# A minibinder for a Marinicella BolA family regulator

A histidine on one helix of the target, a BolA family transcriptional regulator from Marinicella, meets three side chains from the β-sheet of an 81-residue minibinder. All structures and changes in binding here come from computation, not measurement.

Target: MEPKIIEEKIKAHIDCDYIHVHSDDMRHYAATIVSPAFIGLNQLKRHRQIHQALGSVMGQEIHAMSIQAMTPDEYEQTHL

Starting binder: NREELEFLRRILRVLRRDRRRIVRELRRRGRARVRQYVPELGVDADFEAVLDEDNGIVFIRVRVGGRTRYLLMSFEALREQ

In silico complex, binder last:
Amino acid sequence: MEPKIIEEKIKAHIDCDYIHVHSDDMRHYAATIVSPAFIGLNQLKRHRQIHQALGSVMGQEIHAMSIQAMTPDEYEQTHL
Amino acid sequence: NREELEFLRRILRVLRRDRRRIVRELRRRGRARVRQYVPELGVDADFEAVLDEDNGIVFIRVRVGGRTRYLLMSFEALREQ
Repeated sequence: MEPKIIEEKIKAHIDCDYIHVHSDDMRHYAATIVSPAFIGLNQLKRHRQIHQALGSVMGQEIHAMSIQAMTPDEYEQTHL
Repeated sequence: NREELEFLRRILRVLRRDRRRIVRELRRRGRARVRQYVPELGVDADFEAVLDEDNGIVFIRVRVGGRTRYLLMSFEALREQ
């Protein structure tokens, strides 16, 4: 599955200040997702939201995804 | 994010070495914890995995070299490695 399609699926359900999905084999993906919707959520809960946005694509089209799921404030701290 | 893809692939190779144990613990307890040496990095990696059995998805937290990473993967993909 093209990374752009994965980005659009996530954006349809999660308000993203920034999203980037990258893959070179269309099976393993790396994503950076910055959203105010993650405020107050731990990483497990953030990943559950992302999985819900992907639905059955996670596990069928996507075998594994490394995800950096951040709030806007967290993103600013890592880019100082 | 090429570095993150390389890291993901290394982590999946390390997980494969204990695949049978991890799968067994996930099925029985819904979670697994494994520490393994990562030769390419020269350090130990700590894995904490949680199974979402209803959706067949595994959430994994990896701590290695003072850094923390998170990944999702299908339980079937983990079993088949």

That histidine is target H47, touched by binder F59, Y70 and L72. The binder's fourth strand pairs with the target backbone at H63, M65 and I67, while its first helix lies across the target's sheet. Below, target residues are labelled as such, and all others belong to the binder. Each round starts from the parent sequence, the best design so far.

## Round 1: L to Q at position 71, S to A at position 74

Judged against the parent sequence, the Q71/A74 variant's predicted hold is looser. On the fourth strand, Q71 rests on target S66, which leucine only grazes, and A74 keeps serine's contact with target G59 and backbone bond to target H63. These contacts do not explain the loss.

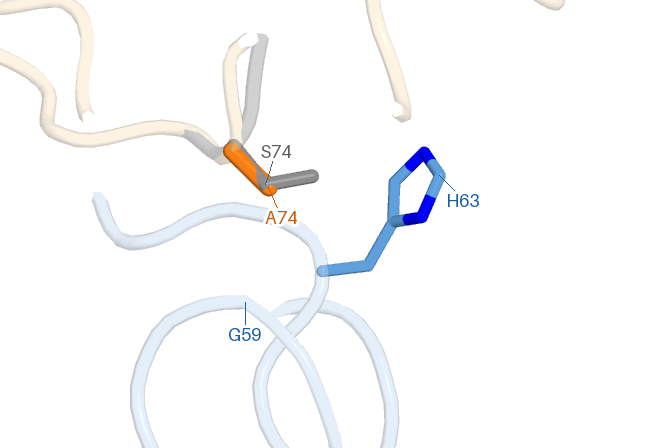
S to A at position 74 beside target G59 and H63, with the old side chain gray, the new one orange and target residues blue. In every panel, a dashed line is a polar contact in that particular model; some don't hold up in repeat predictions, and the text doesn't count them.

## Round 2: N to D at position 1, N to L at position 55

If tested, the D1/L55 variant is expected to come out level with the parent sequence, which stays. Either terminal residue only skims the target, and loop residue 55 leans on target H51 whether polar or hydrophobic.

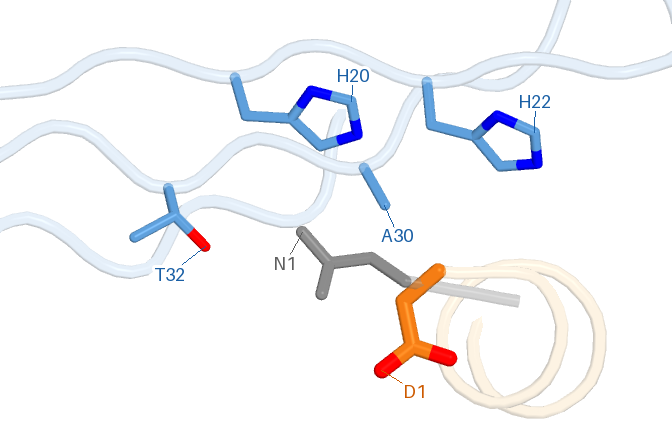
N to D at position 1, with target H20, H22 and A30.

## Round 3: F to N at position 59, L to V at position 72

For the N59/V72 variant, predicted binding strength shrinks. On the third strand, N59 gives up the ring's packing against target Q43, L44 and H47, while V72 no longer reaches target H47 or H51. Both shorter side chains probably leave the target helix poorly covered.

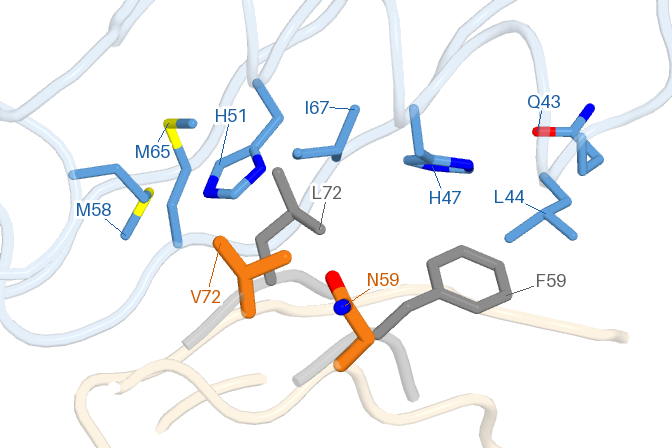
F to N at position 59 and L to V at position 72, with target L44, H47 and H51.

## Round 4: R to K at position 2, L to F at position 72, S to D at position 74

By the model's reckoning, the K2/F72/D74 variant is a much weaker binder than the parent sequence. All three keep their old contacts, but F59 loses target Q43. A rigid ring at 72 may shift its neighbors, or the charge at 74 may sit badly against target G59.

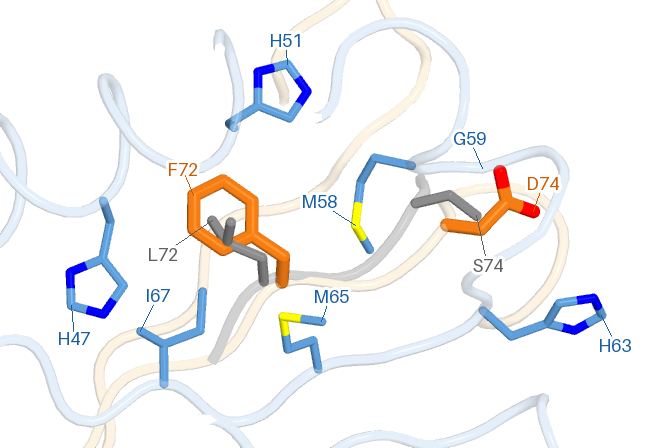
L to F at position 72 and S to D at position 74, with target H47, G59 and H63.

## Round 5: N to S at position 55, I to Y at position 57, L to W at position 72

The S55/Y57/W72 variant is flagged for a large predicted affinity loss. S55 still touches target H51, and Y57, on the third strand, adds hydrogen bonds to the backbone of target M58 and G59. W72 trades target H51 for M65. Two bulky rings may crowd a patch that suits aliphatic side chains.

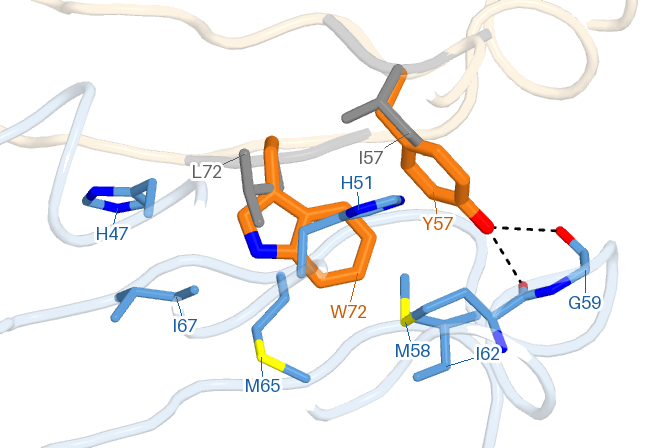
I to Y at position 57 and L to W at position 72, with target H51, M58 and G59.

## Round 6: I to S at position 57, L to F at position 72

The binder takes S57 and F72, and predicted binding is impaired. Serine hydrogen-bonds to target H51 but loses isoleucine's packing on target M58, probably a poor exchange. F72 keeps leucine's partners, and F59 again loses target Q43.

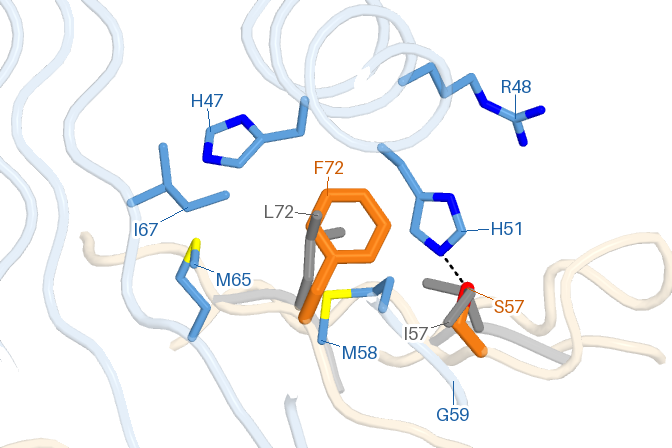
I to S at position 57 and L to F at position 72, with target H51 and M58.

## Round 7: L to A at position 8, L to F at position 72

Against the parent sequence, the A8/F72 variant's modelled grip is far looser. L8, on the first helix, covers target H28, A64, M65 and S66, whereas alanine merely brushes the last. L5 also loses target H22 and A30. F72 adds target I50, apparently too little to offset a loosened helix.

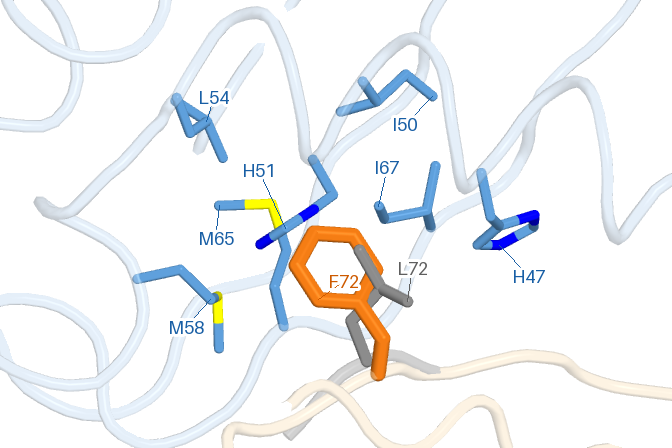
L to F at position 72, with target H47, I50, H51 and M58.

## Round 8: E to S at position 4, F to E at position 59, L to H at position 72

The S4/E59/H72 variant is expected to finish far behind the parent sequence. Residue 4 remains marginal, and H72 keeps leucine's partners, but E59 loses the ring's packing and only grazes target L44 and R48. Polar groups probably suit this hydrophobic cluster poorly.

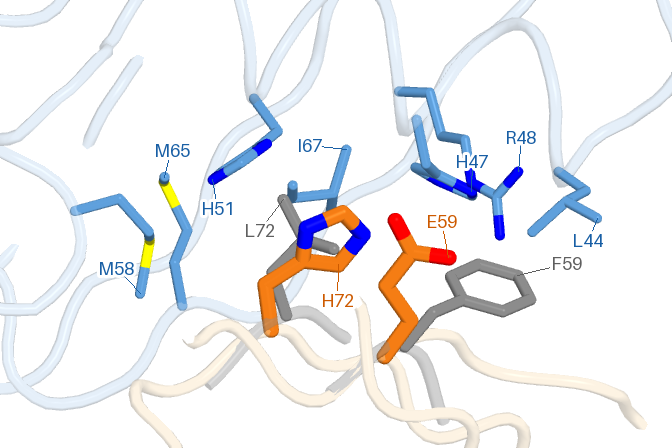
F to E at position 59 and L to H at position 72, with target L44, H47 and R48.

## Round 9: E to Q at position 4, N to H at position 55

For the Q4/H55 variant, predicted binding strength persists, and the parent sequence stays. Q4 settles onto target A30 and Q68, which glutamate only skims, while H55 keeps the contact with target H51. The closer packing brings no evident benefit.

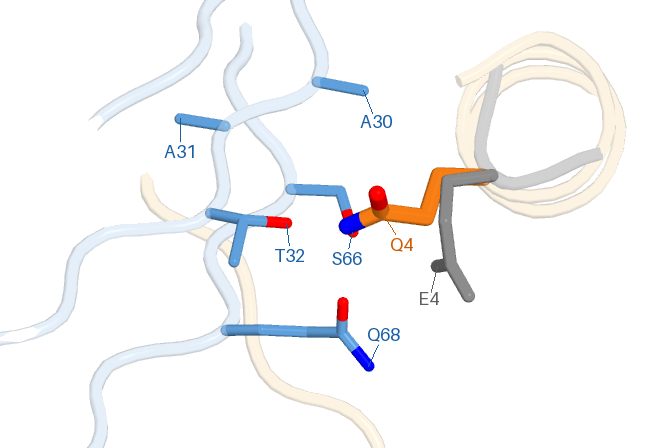
E to Q at position 4, with target A30 and Q68.

## Round 10: R to F at position 9, N to H at position 55

The model rates the F9/H55 variant a stronger binder than the parent sequence, and both replacements are carried forward. On the first helix, F9 abandons arginine's salt bridges with target D24 and D25 and takes over target H28 from L8. H55 still meets target H51. Ring packing may be worth more than solvent-exposed charge pairs, though F9 is never tried alone.

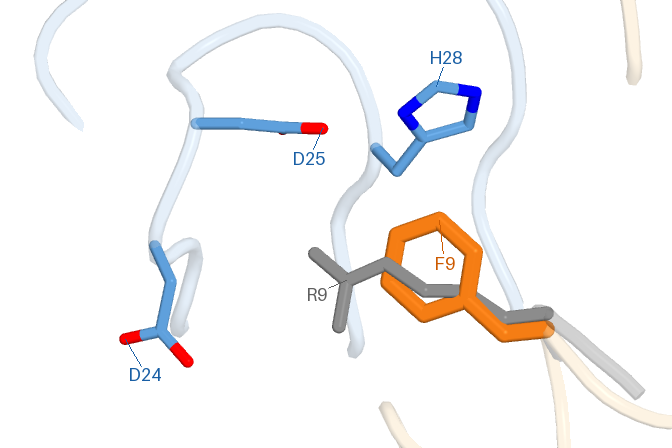
R to F at position 9, with target D24, D25 and H28.

## Round 11: F to Y at position 59, Y to N at position 70, E to N at position 80

The Y59/N70/N80 variant is flagged for a possible affinity loss in the model. Y59 leaves target Q43, gains target R48 and hydrogen-bonds to target H51. N70 keeps its backbone bond to target I67 but also loses target Q43, and L72 loses target H47. Residue 80 has no lasting contact either way.

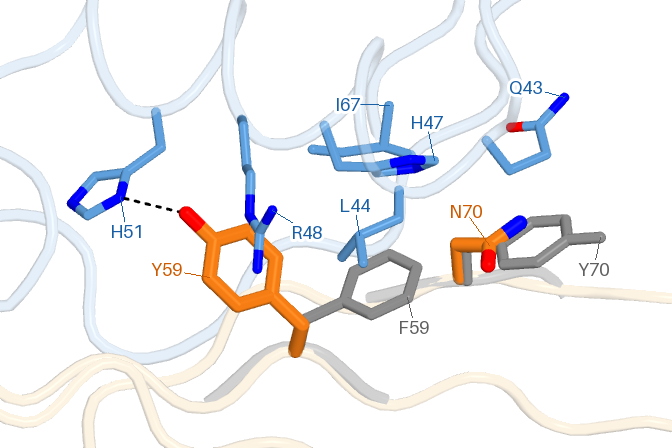
F to Y at position 59 and Y to N at position 70, with target Q43, H47 and H51.

## Round 12: E to Q at position 4, Y to N at position 70, L to I at position 71

With Q4, N70 and I71, predicted binding suffers. Q4 gains hydrogen bonds to target T32 and the backbone of target A31, while residue 71 stays peripheral. N70 hydrogen-bonds to target Q43 instead of packing against it, and a small amide probably cannot replace the ring's broad surface.

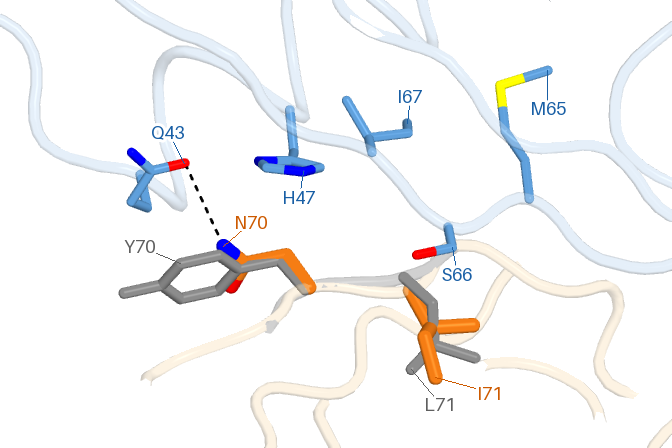
Y to N at position 70 and L to I at position 71, with target Q43, H47 and S66.

## Round 13: F to Y at position 59, Y to N at position 70

Compared with the parent sequence, the Y59/N70 variant's computed hold is looser. As in round 11, both residues leave target Q43 and L72 leaves target H47, so that earlier loss does not require the replacement at 80.

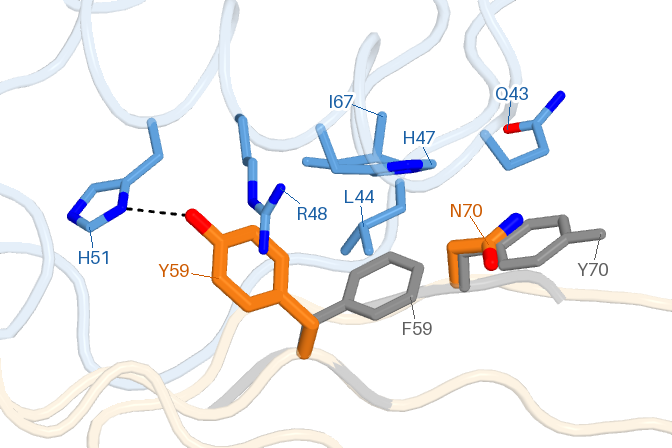
F to Y at position 59 and Y to N at position 70, with target Q43 and H47.

## Round 14: I to L at position 57, R to W at position 69, L to V at position 72

The L57/W69/V72 variant should, by prediction, fall far behind the parent sequence. L57 and V72 both lose target H51 and pack only against target M58, while W69 lacks even arginine's light touch on target Q68. Hydrophobicity without the right shape and reach seems insufficient.

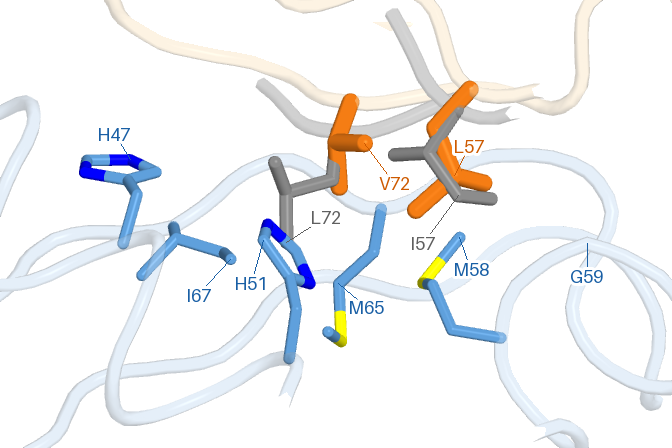
I to L at position 57 and L to V at position 72, with target H47, H51 and M58.

## Round 15: N to S at position 1, E to D at position 48, V to I at position 64

For the S1/D48/I64 variant, predicted binding strength grows, and all three replacements join the parent sequence. S1 skims target H20, H22 and A30 as asparagine does, and strand residues 48 and 64 make no lasting target contact. The contacts leave this gain unexplained.

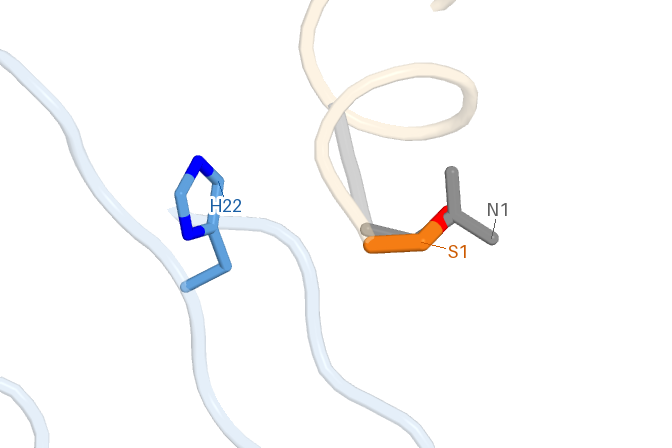
N to S at position 1, with target H22.

## Round 16: L to Q at position 8, M to K at position 73, A to R at position 77

The model makes the Q8/K73/R77 variant a weaker binder than the parent sequence. Q8 swaps packing for hydrogen bonds to target S66 and the backbone of target Y29. K73 loses methionine's packing on target A64, and R77, on the second helix, adds a hydrogen bond to target H63. The new bonds may not repay the cost of shedding water.

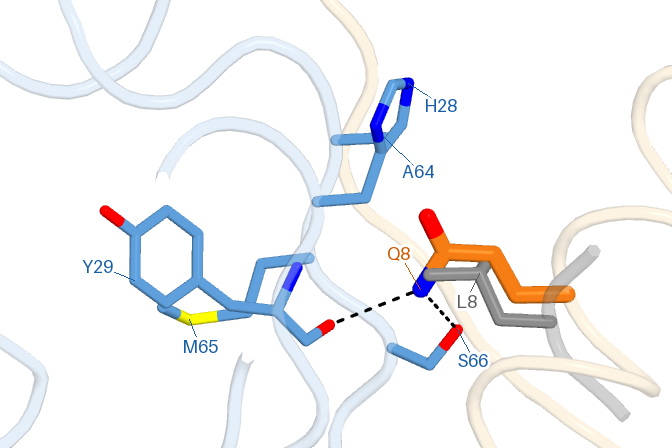
L to Q at position 8, with target Y29 and S66.

## Round 17: Y to N at position 70, L to I at position 71

The N70/I71 variant draws a flag for predicted affinity loss. I71 now rests on target S66, but N70 loses target Q43, and S74 no longer packs against target H63. The missing ring is again a plausible cause.

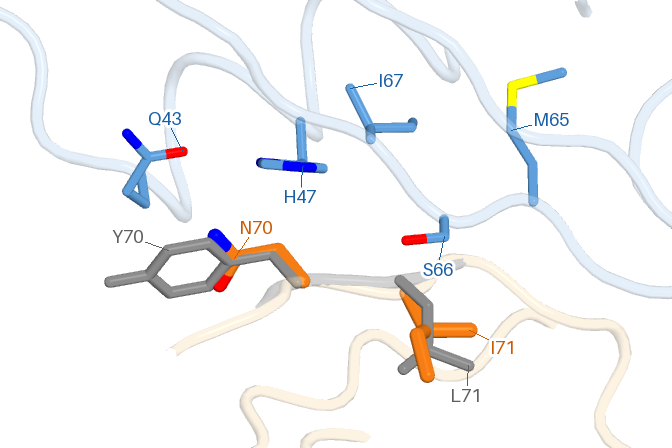
Y to N at position 70 and L to I at position 71, with target Q43 and S66.

## Round 18: F to Y at position 59, Y to N at position 70

The updated parent sequence takes Y59 and N70, and predicted binding declines. Y59 again bonds to target H51, while both residues leave target Q43 and L72 leaves target H47. Round 15's replacements do not rescue the pair.

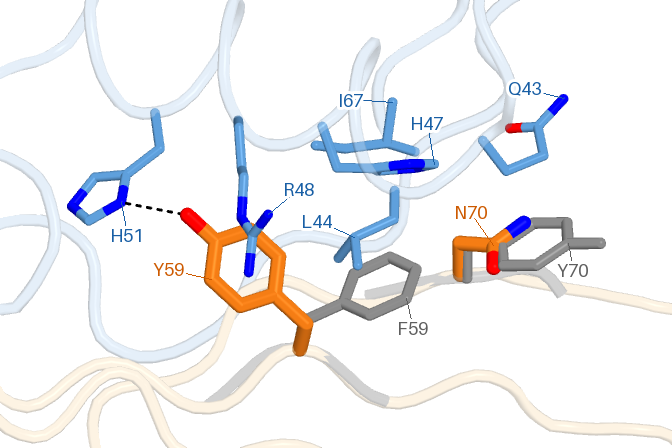
F to Y at position 59 and Y to N at position 70, with target H47, R48 and H51.

## Round 19: E to Q at position 4, I to V at position 60, Y to N at position 70

Beside the parent sequence, the Q4/V60/N70 variant's predicted hold is much looser. Q4 bonds to the backbone of target A31, N70 retains tyrosine's partners, and residue 60 stays off the interface. The contacts do not account for so large a drop, though two smaller side chains could loosen the binder's sheet.

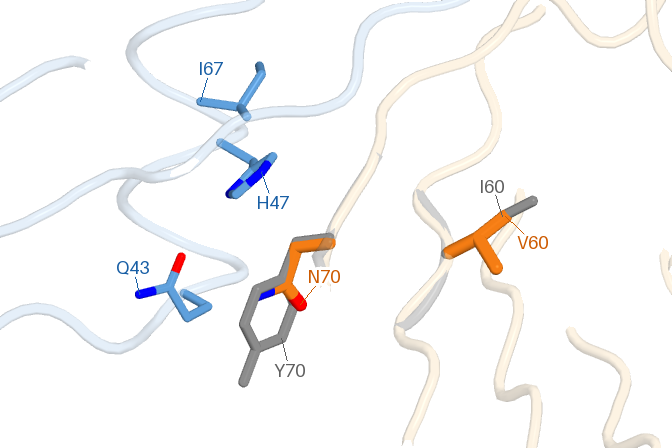
I to V at position 60 and Y to N at position 70, with target Q43, H47 and I67.

## What this target wants from a binder

The best design comes from round 15 and carries S1, F9, D48, H55 and I64. It is predicted to bind better than the start, with a confidently modelled interface.

Final binder: SREELEFLFRILRVLRRDRRRIVRELRRRGRARVRQYVPELGVDADFDAVLDEDHGIVFIRVRIGGRTRYLLMSFEALREQ

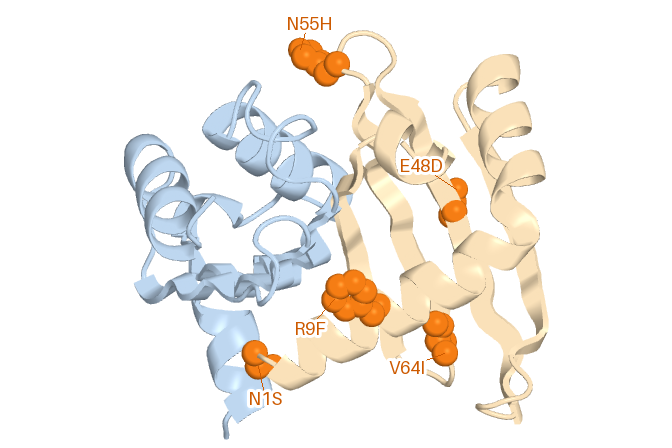
The final complex, with the target pale blue, the binder pale orange and side chains that differ from the start as orange spheres.

The predictions favor a strand paired with target H63, M65 and I67, supported by closely fitted packing on the target helix. That means isoleucine at 57 and leucine at 72 against target H51 and M58, and aromatic F59 and Y70 against target Q43 and H47. On the first helix, they favor L5 and L8 over the target's sheet and F9 against target H28. M73, S74 and A77 complete the edge near target H63 and A64, while position 55 accepts varied side chains.

The predictions disfavor smaller, aromatic or polar replacements for L72, asparagine at 70, and trading hydrophobic packing for hydrogen bonds. Every round combines replacements, so these preferences are inferred from recurring patterns.